# Mutating a nanobody against DNA replication protein gp18

The target was DNA replication protein gp18 from Enterobacteriaceae.

Target sequence: MRNLTPRQKGTNPRARQTNPRSTVPAFDRERFKETWNCKAKRLGMPTIRSITTSTENGIKRLWSSYLKQCKELGKEPRDIDSILNGYIEHGYQPTQWALGGNPEGKVYGIDTALTQKKIDEILGAGS

Starting nanobody, numbered sequentially along the chain: QVQLVESGGGLVQAGDSLRVSCAGSGFNFIYRSFGWFRQAPGKEREFVASISSDGSTTYADSVRGRFTISRDNAESMMYLQMNSLKPEDTAVYYCAAAIVFLHELTEPDDFDYWGQGTQVTVSS

A model of the two together, with the target as the first chain:
Amino acid sequence: MRNLTPRQKGTNPRARQTNPRSTVPAFDRERFKETWNCKAKRLGMPTIRSITTSTENGIKRLWSSYLKQCKELGKEPRDIDSILNGYIEHGYQPTQWALGGNPEGKVYGIDTALTQKKIDEILGAGS
Amino acid sequence: QVQLVESGGGLVQAGDSLRVSCAGSGFNFIYRSFGWFRQAPGKEREFVASISSDGSTTYADSVRGRFTISRDNAESMMYLQMNSLKPEDTAVYYCAAAIVFLHELTEPDDFDYWGQGTQVTVSS
């Protein structure tokens, strides 16, 4: 746990520095899970119980790719909830391979939808 | 690069049917949402219909029941079938494409790419 000692010496027990690192904006995590799980139930894909580190990284890839496209078009980005949920519900269309039409009959889940390759294909950004 | 090209406009009489088409290129057609807008002389561009990548459709009240938007992903074409045409349907019809995947795409600012338009004229 990080020590929040004051920037000045002495009496303030917490010295928290704002970290200016680029991060994904806050988004409605429960809505995102429900959007995936509703589609997953409809299509026979694995549901998720939580947003894992792997899925977090996928969300970051999607958001970053979208921002790049906005910059290329000279457009202001839309809110992150619209982008994430829209991508899941209306963008991602699993292939027959991903739905079990592969030699092992495996059905792939959310992390396949959020690979950089799939994001580039769906958004049309040349990565 | 990204191109949207409308075709199929023309002069028809009230009550006739007409189909306008939009050919898309320079992007993966199956992942885009599309819309039709129209603009009559001296008026603001108005929403007509939209279709999402999953095939969900939305219509303006003025055209509901008369117009049908559709897409042919294999041919990279979007269509607007216009039945029971009225003189007030006279306008330049524009197709548009969006990179975002919203439930209801009805505003011009929702769309990122636009065609040049095709004229539809409905005579009485």

All structures and binding outcomes described here were computed, and none was measured.

## S53→L

In the binder's CDR2, S53 hydrogen-bonded to the backbone of target H90 and, through its own backbone, to target Q93. S53→L was predicted to have a neutral influence on binding. Leucine lay against target H90 without either bond, so the new packing may have roughly offset the lost polar contacts. Serine was retained.

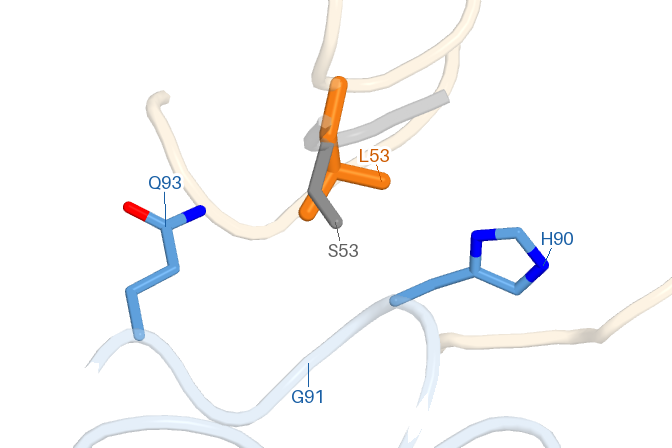
S53→L beside target H90, G91 and Q93, with the old side chain gray, the new one orange and target residues blue. Throughout, dashed lines are the polar contacts of just the one model drawn; a bond that most other predictions lack is treated as absent in the text.

## Y31→I + R32→M

In CDR1, Y31 hydrogen-bonded to target E121 and packed against E121 and I122, while the binder's R32 bonded to the backbone of target I122 and L123. The sequence containing Y31→I + R32→M was predicted to bind far more loosely. It could not be placed reliably on the target, so no contacts explain the result, although both mutations removed side-chain hydrogen-bond donors. The pair was discarded.

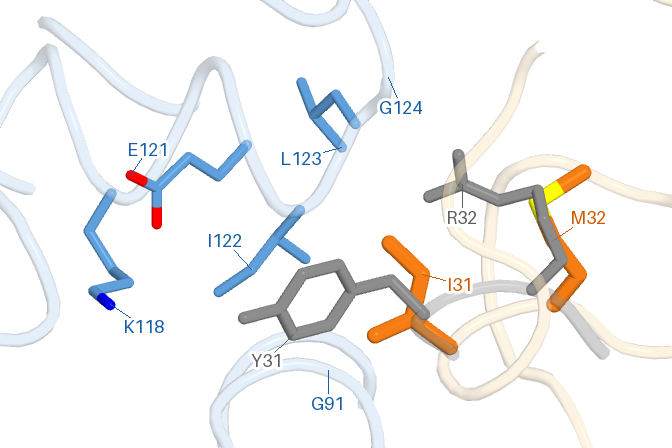
Y31→I + R32→M near target K118, E121, I122 and L123.

## D54→E

D54 in CDR2 hydrogen-bonded to target H90. Relative to the starting design, D54→E made the nanobody a better predicted binder. Glutamate kept the bond and also packed against the histidine, probably because its extra methylene gave it more reach with the same charge. The binder's Y31 gained contact with target Q93, although R32 lost its bond to target L123. This variant became the best design so far.

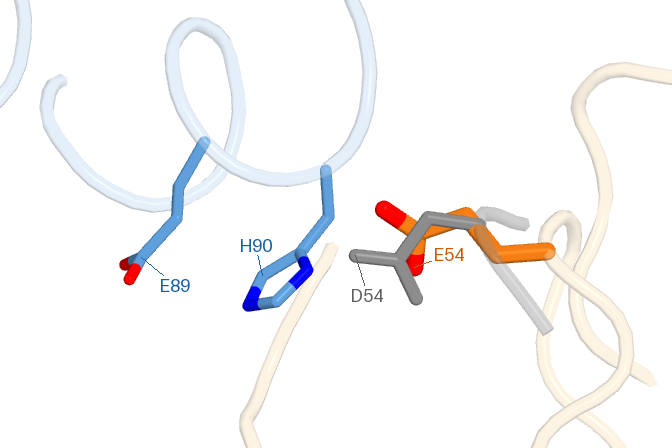
D54→E beside target E89 and H90.

## V100→P + L102→Y

In the E54 design, the CDR3 residues V100 and L102 both rested against target R78. V100→P + L102→Y was predicted to favor binding. Tyrosine stayed on R78, whereas proline met target G91 and I122, and the neighboring F101 gained target I83 while losing H90. Proline may have restrained the loop in a useful shape, and an aromatic ring suits arginine's flat guanidinium group, but their contributions were not separated. Both were carried forward with E54.

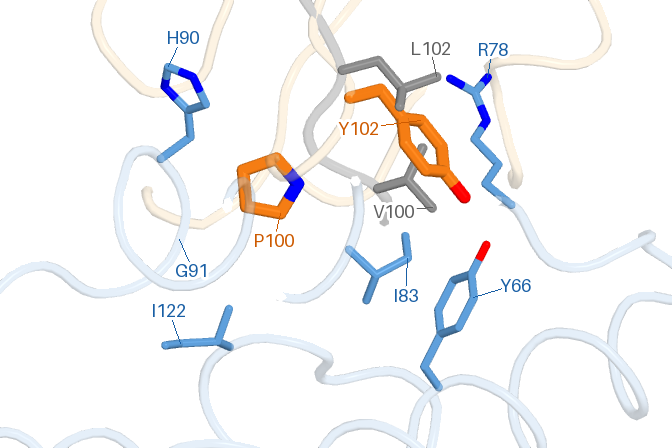
V100→P + L102→Y near target R78, G91 and I122, with the old binder superimposed on the new pose.

## P100→D + F111→V

The binder's P100 touched target G91 and I122, and F111, also in CDR3, bonded through its backbone to target K75. With P100→D + F111→V, the modelled binding was looser. The nanobody shifted, and aspartate formed a salt bridge with target K75 and a hydrogen bond to Y66, while valine found no lasting contact. The new polar bonds apparently did not repay the lost packing and backbone bonds. Neither mutation was kept.

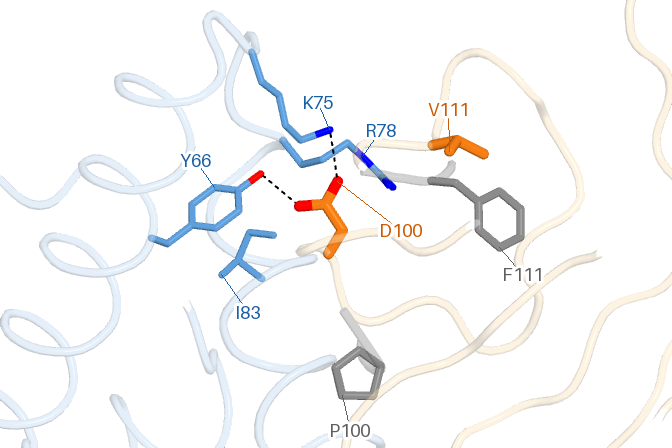
P100→D + F111→V near target Y66, K75 and R78, with the old binder superimposed on the new pose.

## Y102→H + D112→S

In CDR3, Y102 lay against target R78 and D112 against target L73. Relative to the best design so far, Y102→H + D112→S gave a poorer predicted binder. Histidine hydrogen-bonded to target Y66 and R78, and serine still touched L73. However, the binder moved and its P100 left target G91 and I122, which may have outweighed the added bonds. The variant was set aside.

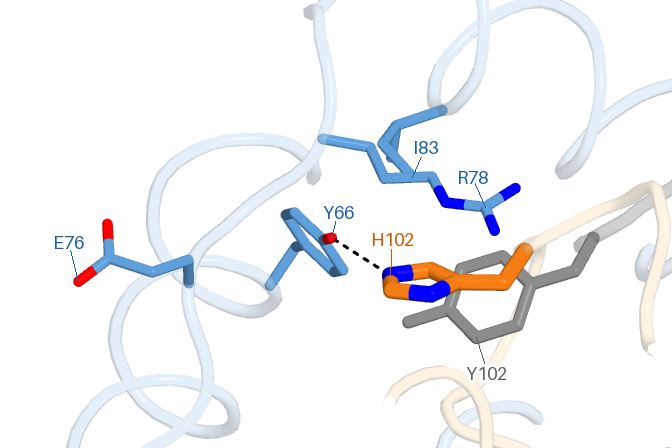
Y102→H beside target Y66, E76, R78 and I83.

## R32→K + Y102→R

The binder's R32 bonded to the backbone of target I122 and L123, and its Y102 contacted target R78. R32→K + Y102→R was computed to disfavor binding. Lysine reached the backbone of target I122 and G124, but the new arginine only grazed target H90, and the binder's F101 lost target G86 and Y87. Repulsion between the new arginine and target R78 is one plausible cause. The pair was not adopted.

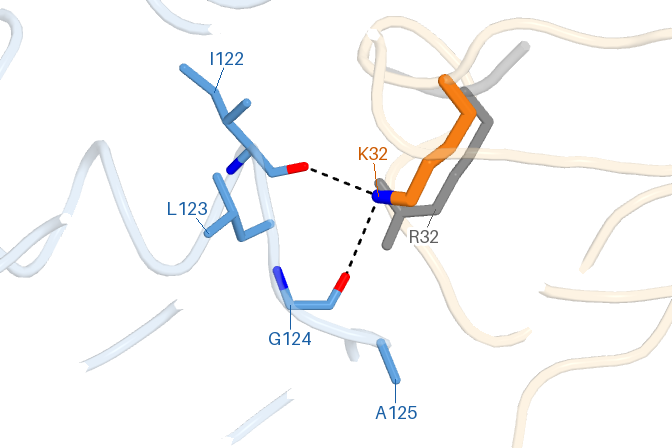
R32→K beside target I122, L123, G124 and A125.

## N28→I

N28 in CDR1 made only glancing contact with target E121. The sequence containing N28→I was predicted to bind with about the same tightness. Isoleucine packed against E121 and no other contact changed, suggesting that this packing added little by itself. The best design so far kept N28.

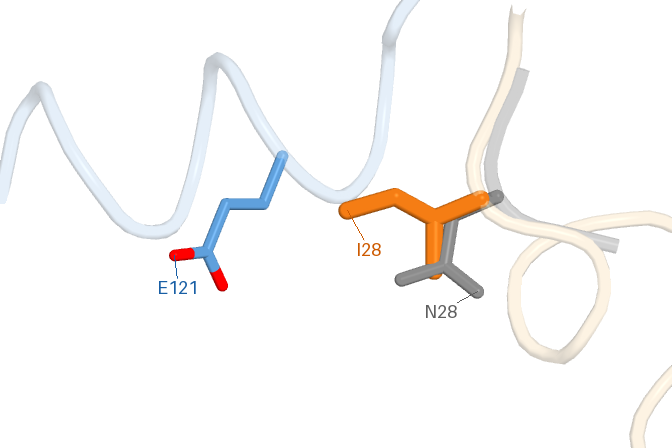
N28→I beside target E121.

## I30→L + Y31→W

In CDR1, the backbone of I30 bonded to target Q93, and Y31 sat against target Q93, E121 and I122. Compared with the best design so far, I30→L + Y31→W made a far poorer predicted binder. Tryptophan additionally reached target G91 and Y92, but leucine scarcely met Q93. The binder also lost E54's bond to target H90 and P100's contact with target I122. The larger ring may have displaced its neighbors, though leucine could share the blame. Both were dropped.

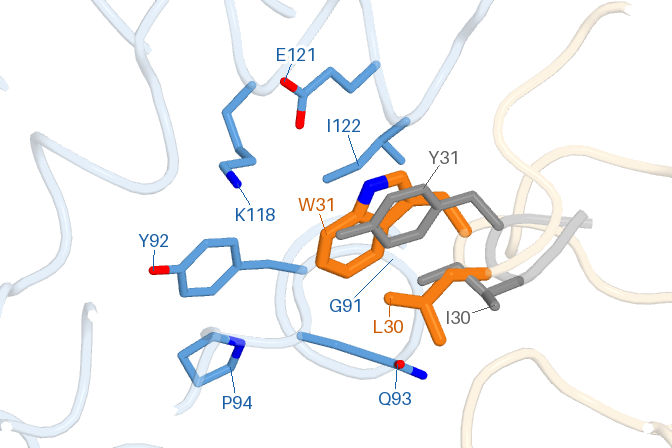
I30→L + Y31→W among target G91, Y92, Q93, E121 and I122.

## Y102→E + D110→Y

Two CDR3 residues held target R78, Y102 by packing and D110 by a salt bridge. Y102→E + D110→Y was predicted to disfavor binding strongly. Glutamate took over the salt bridge, but the new tyrosine had no stable partner, and the binder's I99 and P100 lost their packing. The aromatic and acidic groups thus seemed not to be interchangeable, and the earlier arrangement stood.

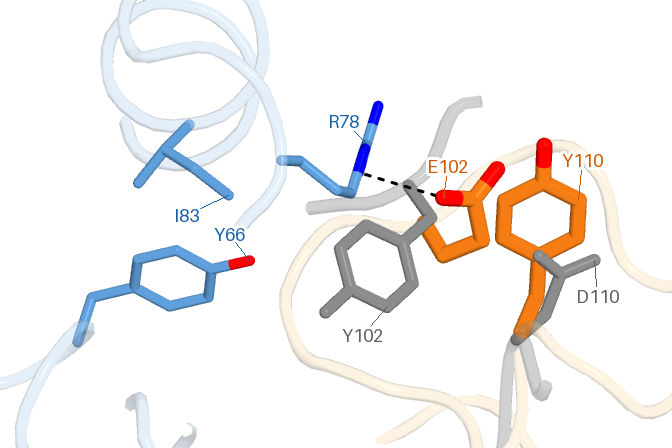
Y102→E + D110→Y near target Y66, R78 and I83.

## P100→S + Y102→E

The binder's P100 rested on target G91 and I122, and its Y102 on target R78. The sequence containing P100→S + Y102→E was expected to bind far more loosely. Serine moved to target R78, and glutamate hydrogen-bonded to target S82. A more flexible loop, the missing ring or both could account for the decline. The variant was rejected.

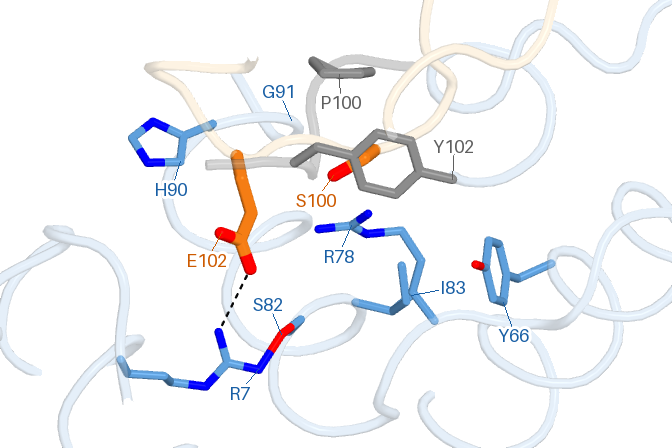
P100→S + Y102→E near target R78, S82, H90 and G91.

## Y31→E + F101→L

The binder's Y31 touched target Q93, E121 and I122, while its F101 filled a largely hydrophobic pocket lined by target L62, I83, G86, Y87, G91, I122 and L123. Relative to the best design so far, Y31→E + F101→L gave a much poorer computed binder. Leucine contacted target Y66, I83, Y87 and L123, and glutamate only brushed E121 and I122. An underfilled pocket and repulsion from target E121 probably contributed, as may the loss of CDR2's bonds to target H90. Both aromatic residues were retained.

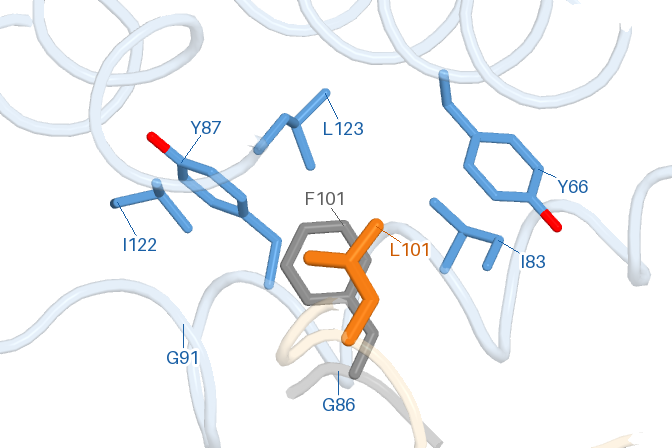
F101→L among target Y66, I83, Y87, I122 and L123.

## Y102→H + D112→G

The binder's Y102 and D112 contacted target R78 and L73, respectively. Y102→H + D112→G strongly disfavored binding in the prediction. Histidine bonded to and packed against R78, but glycine hardly reached L73. The binder's I99 also left target Y66, and its P100 left target G91. The loss exceeded that with Y102→H + D112→S, suggesting that a side chain at 112 helped through packing or loop restraint. Neither mutation was kept.

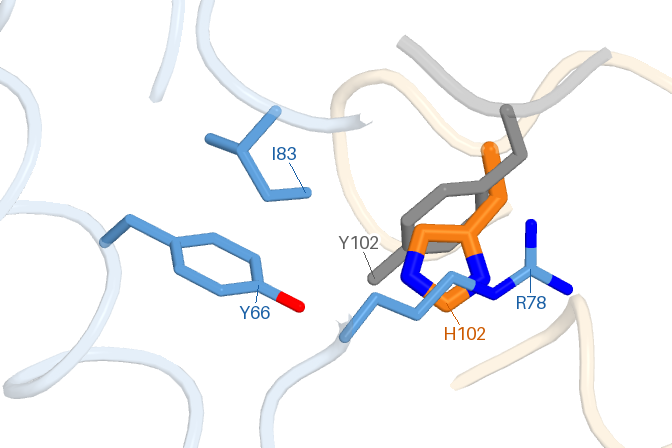
Y102→H beside target Y66, R78 and I83.

## Y31→I + F111→N

On the binder, Y31 packed against target Q93, E121 and I122, and the F111 backbone bonded to target K75. The sequence containing Y31→I + F111→N was predicted to bind much more loosely. No dependable bound structure emerged, leaving the cause uncertain, although the result resembled those of the other variants lacking Y31. The pair was discarded.

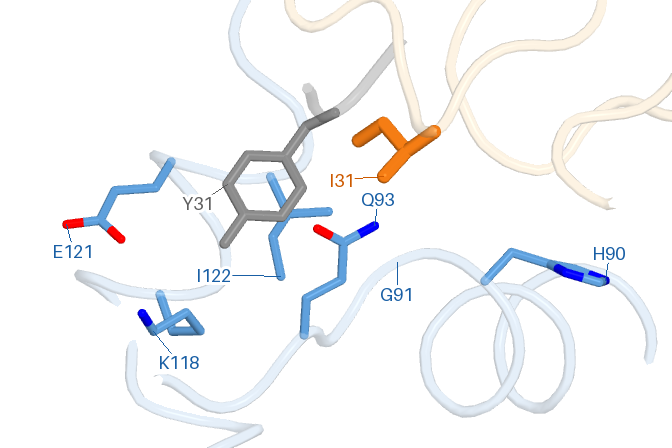
Y31→I near target Q93, K118, E121 and I122.

## S53→K

The binder's S53 hydrogen-bonded to the backbone of target H90. Against the best design so far, S53→K made a far poorer predicted binder. Lysine preserved that bond and packed against target H90 and G91, but the binder's I30 lost its bond to target Q93, and its P100 lost target G91 and I122. Since leucine had been tolerated in the starting design, lysine's length or charge seemed a likelier cause than bulk alone. Serine stayed.

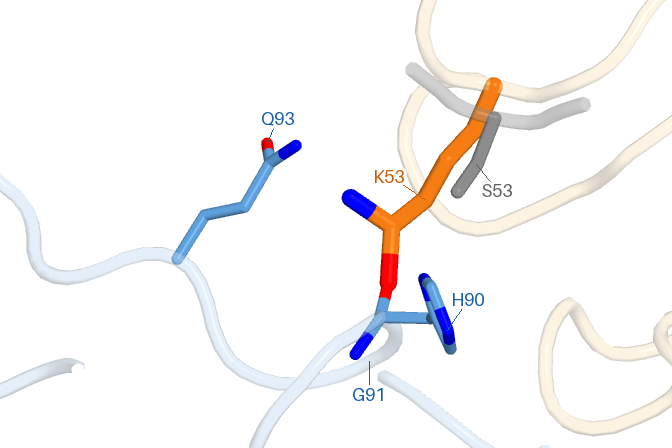
S53→K beside target H90, G91 and Q93.

## N28→I + R32→K

In CDR1, N28 lightly touched target E121, and R32 bonded to the backbone of target I122 and L123. N28→I + R32→K was predicted to favor binding. Isoleucine packed against E121, and lysine kept only the bond to L123. Because N28→I alone had been neutral, the gain appeared to require lysine, by itself or together with isoleucine. The contacts do not show why. Both mutations were kept.

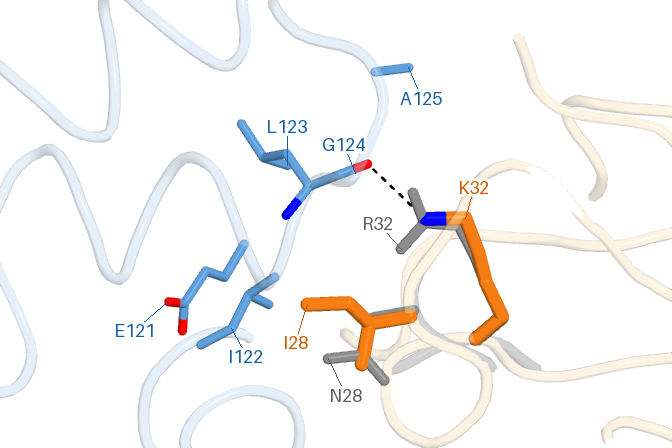
N28→I + R32→K beside target E121, I122, L123 and G124.

## The final design and what the target favors

The best design overall carried N28→I + R32→K + D54→E + V100→P + L102→Y. It was predicted to bind far better than the starting nanobody, and its interface was modelled with confidence.

Final sequence: QVQLVESGGGLVQAGDSLRVSCAGSGFIFIYKSFGWFRQAPGKEREFVASISSEGSTTYADSVRGRFTISRDNAESMMYLQMNSLKPEDTAVYYCAAAIPFYHELTEPDDFDYWGQGTQVTVSS

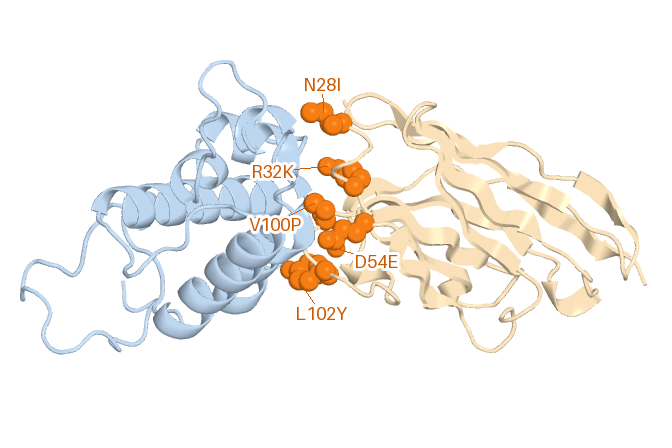
The final complex, with the target pale blue, the binder pale orange and the side chains that differ from the start as orange spheres.

The predictions favored an aromatic core on the binder, with F101 against target I83, G86, Y87, G91 and L123, and Y31 against target Q93, E121 and I122. Flanking F101, they favored proline at 100 together with tyrosine at 102, which shared target R78 with the acidic D110. Around this core, the preferred binder had glutamate at 54 and serine at 53 for target H90, lysine at 32 for the target L123 backbone in combination with isoleucine at 28, and a side chain at 112 to meet target L73.

The predictions disfavored lysine at binder position 53, and every variant that replaced Y31, P100, F101, Y102, D110, F111 or D112, although those replacements came in pairs and their separate costs remain uncertain. New hydrogen bonds or salt bridges did not rescue predicted binding when the packing of binder positions 100 and 101 was disturbed.